# Substitutions in a minibinder against ribosomal protein uL24

The target is large ribosomal subunit protein uL24 from Methylorubrum extorquens.

Target sequence: MAAKIKKGDTVVVLTGRDAGRSGEVIQVMPKEDKAFVRGVNLVKKHQRQTQNQEGGIISKEAAIQLSNIAVADANGKPTRVGFRILDDGRKVRFAKTTGDQIDG

Starting binder sequence: SVERELALVDRVIERLEGNPDYRKRGQSFRQSVEDHRERYPDDPREFLAALRKSLELLRQVLPLAEADEAEAQ

This is the structural model for those sequences.
């Protein structure tokens, strides 16, 4: 189940033009099955000038489908995510490739 | 050959699309194949290189080989 991606996770792009790139998840849109990943799927956007920011054309991350990404393990490779229950009762994620716990 | 590599890719896509748990990843890979074909219309080496990259990445997160290994244990 690939839907266990959370904000702050490091992910690897599996398919598409950015395949092989890695980045940190900025935001997850679970209803749309999409996420924003830092440095991935960059597009140009015209930004209106505000009191705090100069306007113009900027590069900004566009949403990417969750089906195109996977959580990165400690070696930076894409991995499936498993769950385990710790001795204190917490349910945590782990990388199936390395066995390392993902949740901090 | 190009023909053999494309046949392998097509089989992987069909297997993924036939499994409800991986259907979206199969559809995404199919779209990626068409996008790369449009990007490299007369360069089969670059086209295949892009497909092989995605195949390797997908194999690490899909149970195609792991499922076989798990059943053997």

All structures and changes in binding described here are computed; none is measured.

## 1. P63A

Binder Pro63, in helix 3, only grazes target Arg80. With alanine there, computed binding goes up, and this variant becomes the parent sequence. Ala63 makes no lasting contact, but binder Lys53, Leu57 and Leu64 now reach target Gly20, Val12 and Thr79, respectively, while helix 2 loses some hydrogen bonding. Removing proline probably lets helix 3 settle more regularly against the target.

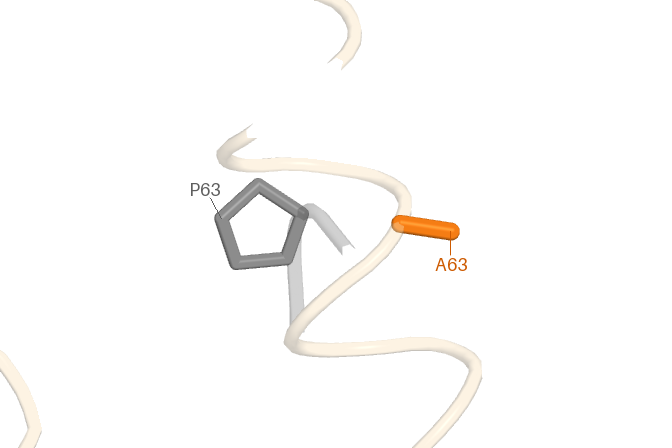
P63A, with the old side chain gray and the new orange; target residues, blue in other close-ups, are too distant to appear. Throughout, dashed lines are the polar contacts of just the one model drawn; the text follows the consensus of the predictions, so the two can differ.

## 2. S32T, K53Y, Q60M

Binder Lys53 rests against target Ala19 and Gly20. Binder Ser32 brushes target Thr15 and Gly16, as binder Gln60 does target Lys77 and Pro78. The result is a large predicted loss. No reliable bound arrangement emerges, so contacts cannot identify the cause.

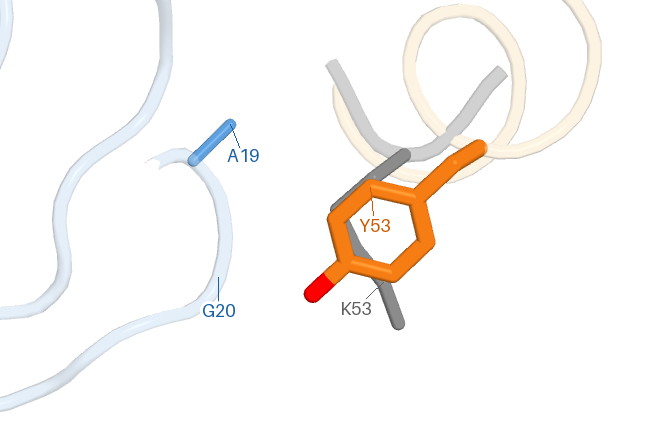
K53Y beside target Ala19 and Gly20.

## 3. S28M, D68E

Binder Ser28, in helix 2, hydrogen-bonds to target Ser67 and Asn68; binder Asp68 forms salt bridges with target Arg80 and Lys96. Computed binding goes down sharply, and the binder's placement becomes uncertain. Methionine may be too bulky for serine's polar niche, though its effect is not isolated.

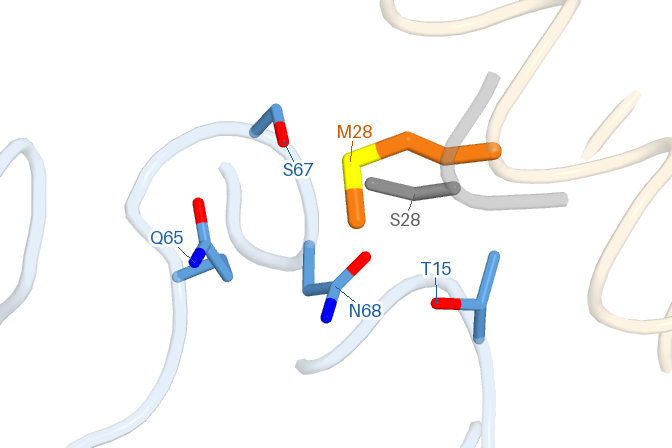
S28M among target Thr15, Gln65, Ser67 and Asn68.

## 4. S28T, L64A

Binder Ser28 bonds to target Ser67 and Asn68, while binder Leu64 lies against target Thr79, Arg80 and Thr97. Predicted binding is essentially unchanged, and the parent sequence stays. Threonine's hydroxyl preserves the bond to target Ser67. Alanine gives up most of leucine's packing, perhaps offset by binder Gln60 settling against target Pro78.

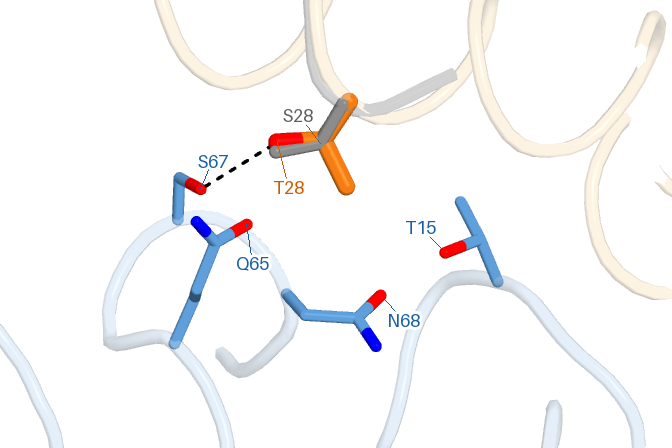
S28T with target Thr15, Gln65, Ser67 and Asn68.

## 5. R25S, L58T, V61F

Binder Arg25 touches target Leu14 and Ser67 and hydrogen-bonds to the backbone of target Ile69. Binder Leu58 and Val61 meet target Leu14 and Pro78, respectively. This variant is a poorer predicted binder. Serine bonds to the backbone of target Ser67 instead, threonine makes little contact, and binder Phe29 leaves target Thr15. The new phenylalanine spans target Leu14, Ala70 and Pro78, apparently without compensating.

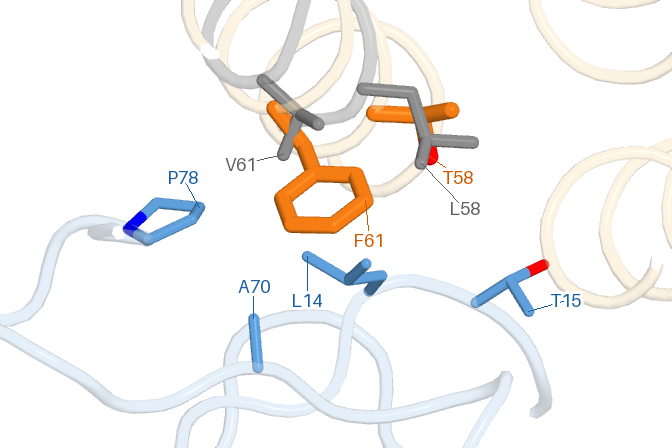
V61F and L58T near target Leu14, Thr15, Ala70 and Pro78.

## 6. D68S

Binder Asp68 pairs with the positive charges of target Arg80 and Lys96. Serine leaves predicted binding about the same and is not kept. It hydrogen-bonds to target Arg80, suggesting that a neutral polar group suffices here.

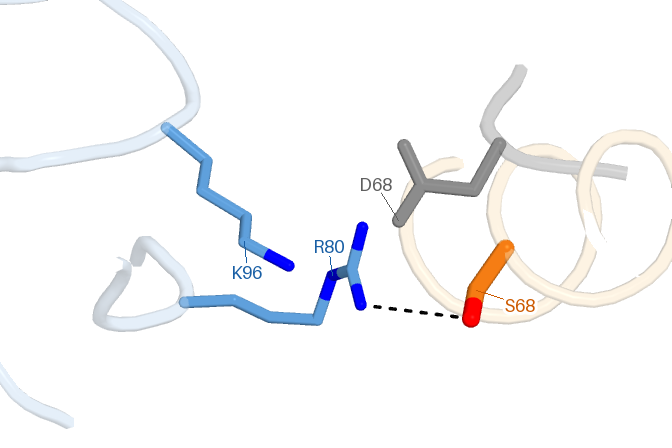
D68S beside target Arg80 and Lys96.

## 7. E5I, E34A, L64M

Binder Glu5 and Glu34 have no regular target partners; binder Leu64 contacts target Thr79, Arg80 and Thr97. Predicted binding is improved, and all three substitutions carry forward. Methionine lies along target Pro78, Thr79 and Arg80, its flexibility perhaps suiting this loop. Binder Phe29, Gln60 and Ala67 gain packing while binder Arg25, Leu58 and Val61 lose some. Removing the glutamates' charge may also contribute.

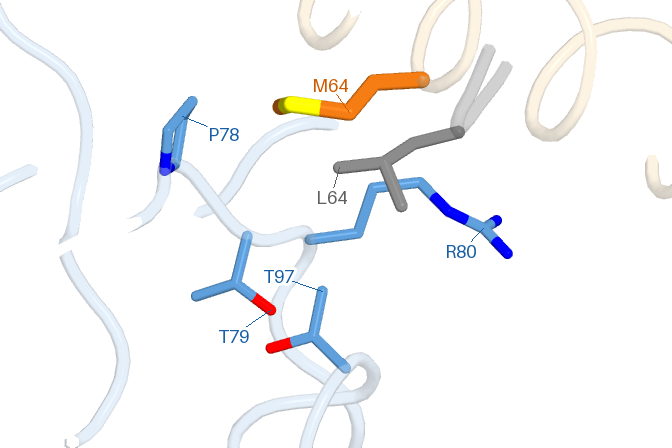
L64M against target Pro78, Thr79, Arg80 and Thr97.

## 8. D42Y, S54I, A67N

Binder Ser54 hydrogen-bonds to the backbone of target Leu14 and touches target Thr15. Binder Ala67 meets target Arg80, while Asp42 occupies a binder loop off the interface. Predicted binding is greatly reduced. Isoleucine loses serine's contacts, asparagine retains alanine's, and tyrosine finds no partner. The likeliest cause is the missing hydroxyl, since isoleucine's side chain cannot hydrogen-bond.

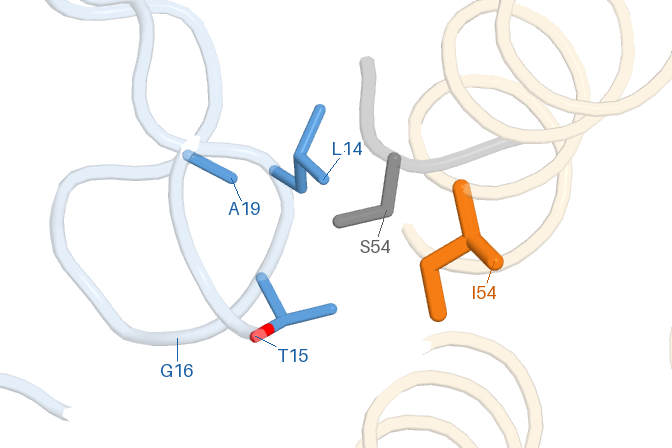
S54I near target Leu14, Thr15, Gly16 and Ala19.

## 9. A50R, L58A, Q60M

Along binder helix 3, Ala50 skims target Gly16 and Ala19, Leu58 contacts target Thr15, and Gln60 contacts target Pro78. A predicted gain makes this the parent sequence. Methionine covers target Lys77 and Pro78, plausibly a better match for their hydrocarbon portions. Arginine grazes target Gly16 and Arg17. Alanine drops leucine's contact, yet binder Ser32 now bonds to the backbone of target Gly16 and binder Leu57 reaches target Ala19.

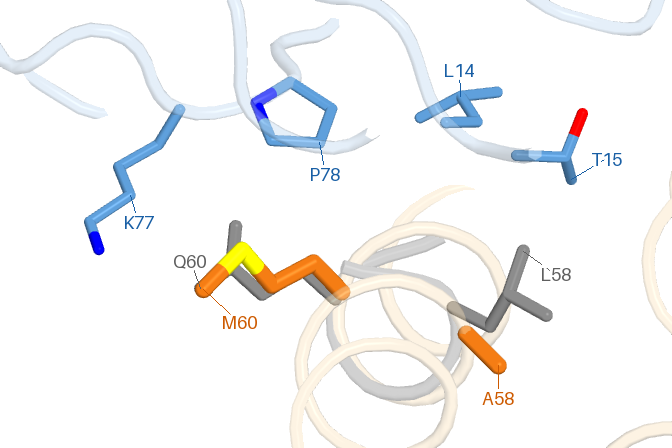
Q60M and L58A with target Leu14, Thr15, Lys77 and Pro78.

## 10. E14R, S28G

Binder Glu14, in helix 1, lies off the interface; binder Ser28 hydrogen-bonds to target Ser67 and Asn68. Computed binding goes up, and both substitutions are kept. Arginine finds no partner, and glycine only brushes target Thr15 and Asn68, so contacts do not explain the gain. Less crowding or a different overall charge might.

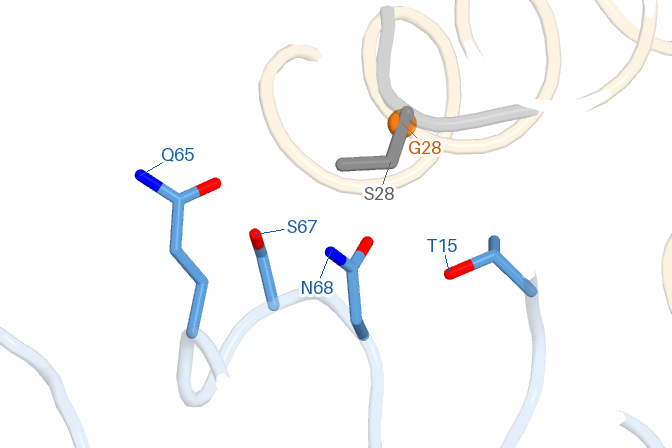
S28G among target Thr15, Gln65, Ser67 and Asn68.

## 11. D21N, R25L, M64H

Binder Arg25 engages target Ser67 and the backbone of target Ile69, binder Met64 covers target Pro78 through Arg80, and binder Asp21 is unengaged. This is a much poorer predicted binder. Leucine trades arginine's contacts for target Leu14. Histidine keeps methionine's partners and adds a hydrogen bond to the backbone of target Pro78, but binder Ser32 and Ala67 lose packing. The fit of both helices may be disturbed.

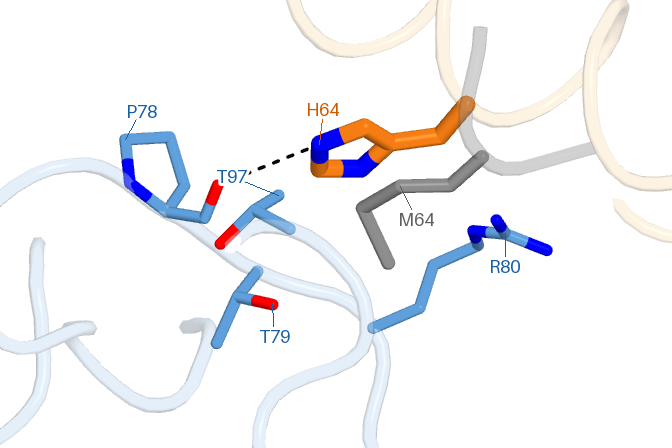
M64H against target Pro78, Thr79, Arg80 and Thr97.

## 12. L57F, M60W

Binder Leu57 sits against target Leu14 and Ala19, and binder Met60 against target Lys77 and Pro78. Computed binding goes down. Phenylalanine reaches target Leu14, Gly20 and Pro78, and tryptophan keeps methionine's partners, but binder Glu56 loses its salt bridge to target Lys77. The rings may be too bulky together.

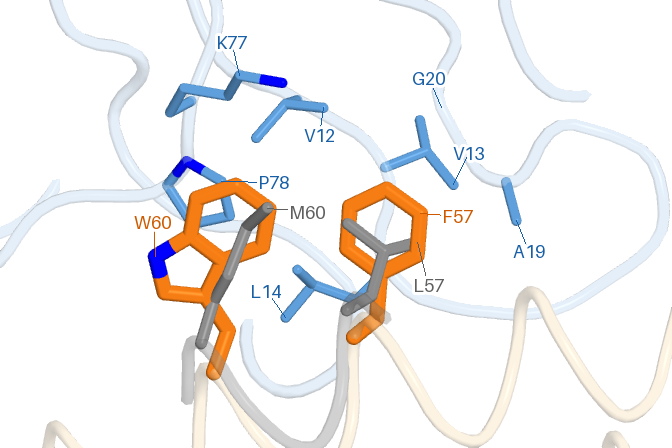
L57F and M60W near target Leu14, Ala19, Gly20, Lys77 and Pro78.

## 13. E71D

Binder Glu71, late in helix 3, forms salt bridges with target Arg80 and Lys96. Predicted binding holds roughly level, and the parent sequence stands. Aspartate keeps the same pairing, so a shorter acid seems adequate.

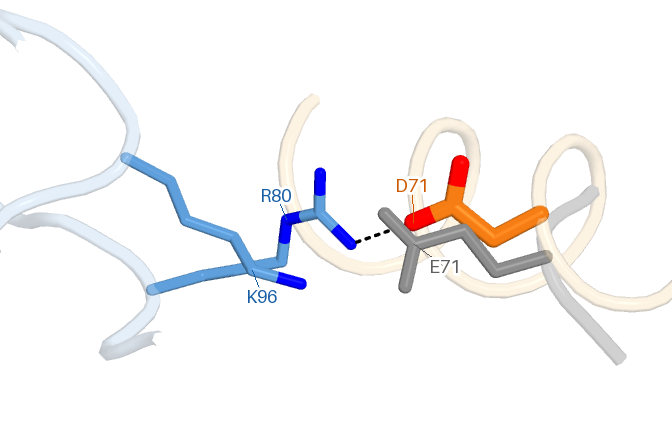
E71D beside target Arg80 and Lys96.

## 14. E71P

Proline now replaces that same glutamate, the partner of target Arg80 and Lys96. A predicted loss follows. The salt bridges disappear, which probably explains the contrast with aspartate, although proline may also fray the helix.

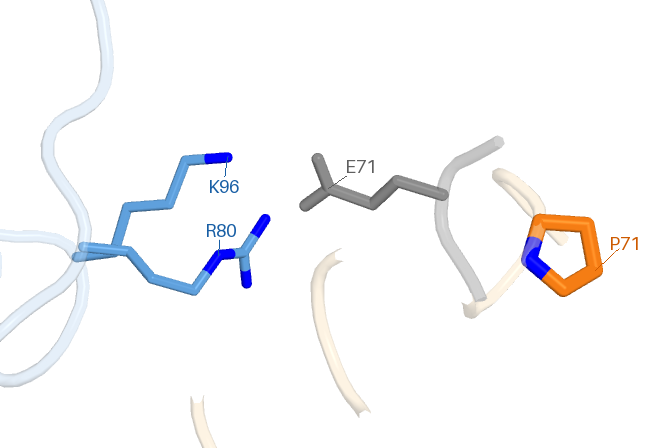
E71P beside target Arg80 and Lys96.

## 15. F29W, H36V, D68Y

Binder Phe29 covers target Leu14 and Thr15, binder His36 touches target Gly16, and binder Asp68 pairs with target Arg80. Predicted binding is severely reduced. The complex cannot be modelled dependably, so crowding by the larger aromatics is only a conjecture.

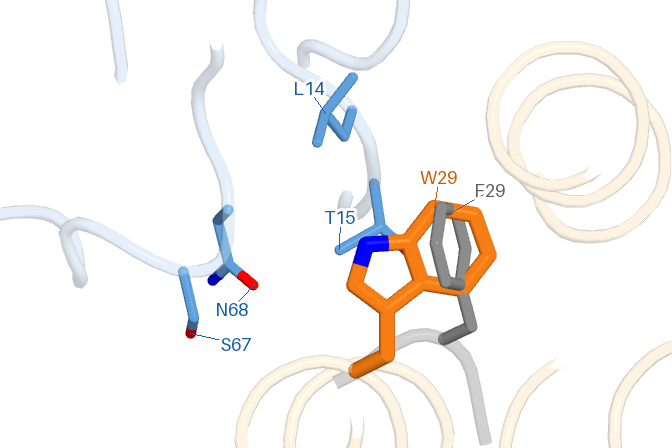
F29W near target Leu14, Thr15, Ser67 and Asn68.

## 16. D21S, R25I, D68E

Binder Asp21 has no partner, binder Arg25 engages target Ser67 and Ile69, and binder Asp68 pairs with target Arg80. The variant is a poorer predicted binder. Isoleucine still touches target Ser67 but lacks the backbone hydrogen bond. Glutamate turns to target Met1, and binder Ala67 also leaves target Arg80. Either site could be responsible.

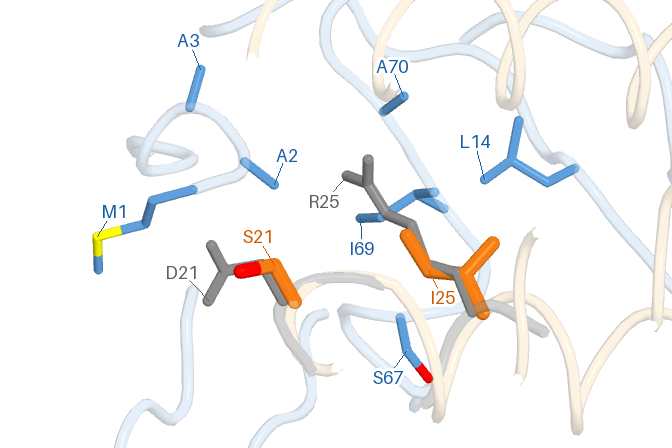
R25I and D21S near target Met1, Leu14, Ser67 and Ile69.

## 17. R25H, R39Q, A67S

Binder Arg25 contacts target Ser67 and Ile69, binder Arg39 grazes target Arg17, and binder Ala67 meets target Arg80. Predicted binding is about unchanged, so the parent sequence remains. Histidine stays against target Ser67, serine retains alanine's contact, and binder Tyr22 gains target Ala2. The hydrogen bond to target Ile69 is lost, suggesting that it is not indispensable.

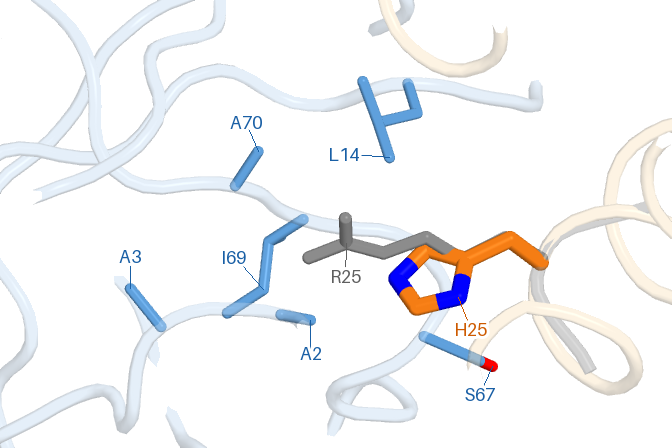
R25H near target Ala2, Leu14, Ser67 and Ile69.

## What the predictions favor

The best design is variant 10, a far better predicted binder than the start. It carries E5I, E14R, S28G, E34A, A50R, L58A, Q60M, P63A and L64M.

Final binder sequence: SVERILALVDRVIRRLEGNPDYRKRGQGFRQSVADHRERYPDDPREFLARLRKSLELARMVLAMAEADEAEAQ

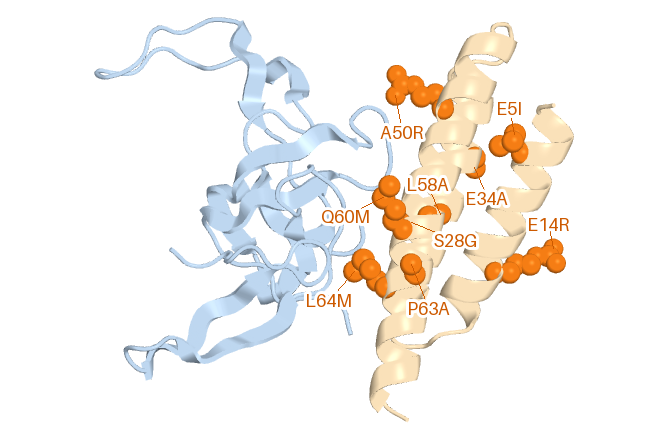
The final complex, target pale blue and binder pale orange, with substituted side chains as orange spheres.

The predictions favor a nonpolar core: binder Phe29, Leu57 and Val61 around target Leu14, and flexible methionines at binder positions 60 and 64 along target Lys77 through Arg80. Around it, binder Arg25, Ser32 and, in the final model, Arg50 hydrogen-bond to the target backbone. Binder Lys24 pairs with target Asp33, and binder Glu56 with target Lys77. Facing target Arg80 and Lys96, binder position 71 accepts either acid, while 68 tolerates serine.

Single substitutions argue against proline at binder positions 63 and 71. Less certainly, because the changes come in combinations, the predictions favor a small residue at 28, serine at 54, and arginine or histidine at 25. They disfavor aliphatic replacements at 25 and 54, and larger aromatics in the core, even where these add contacts.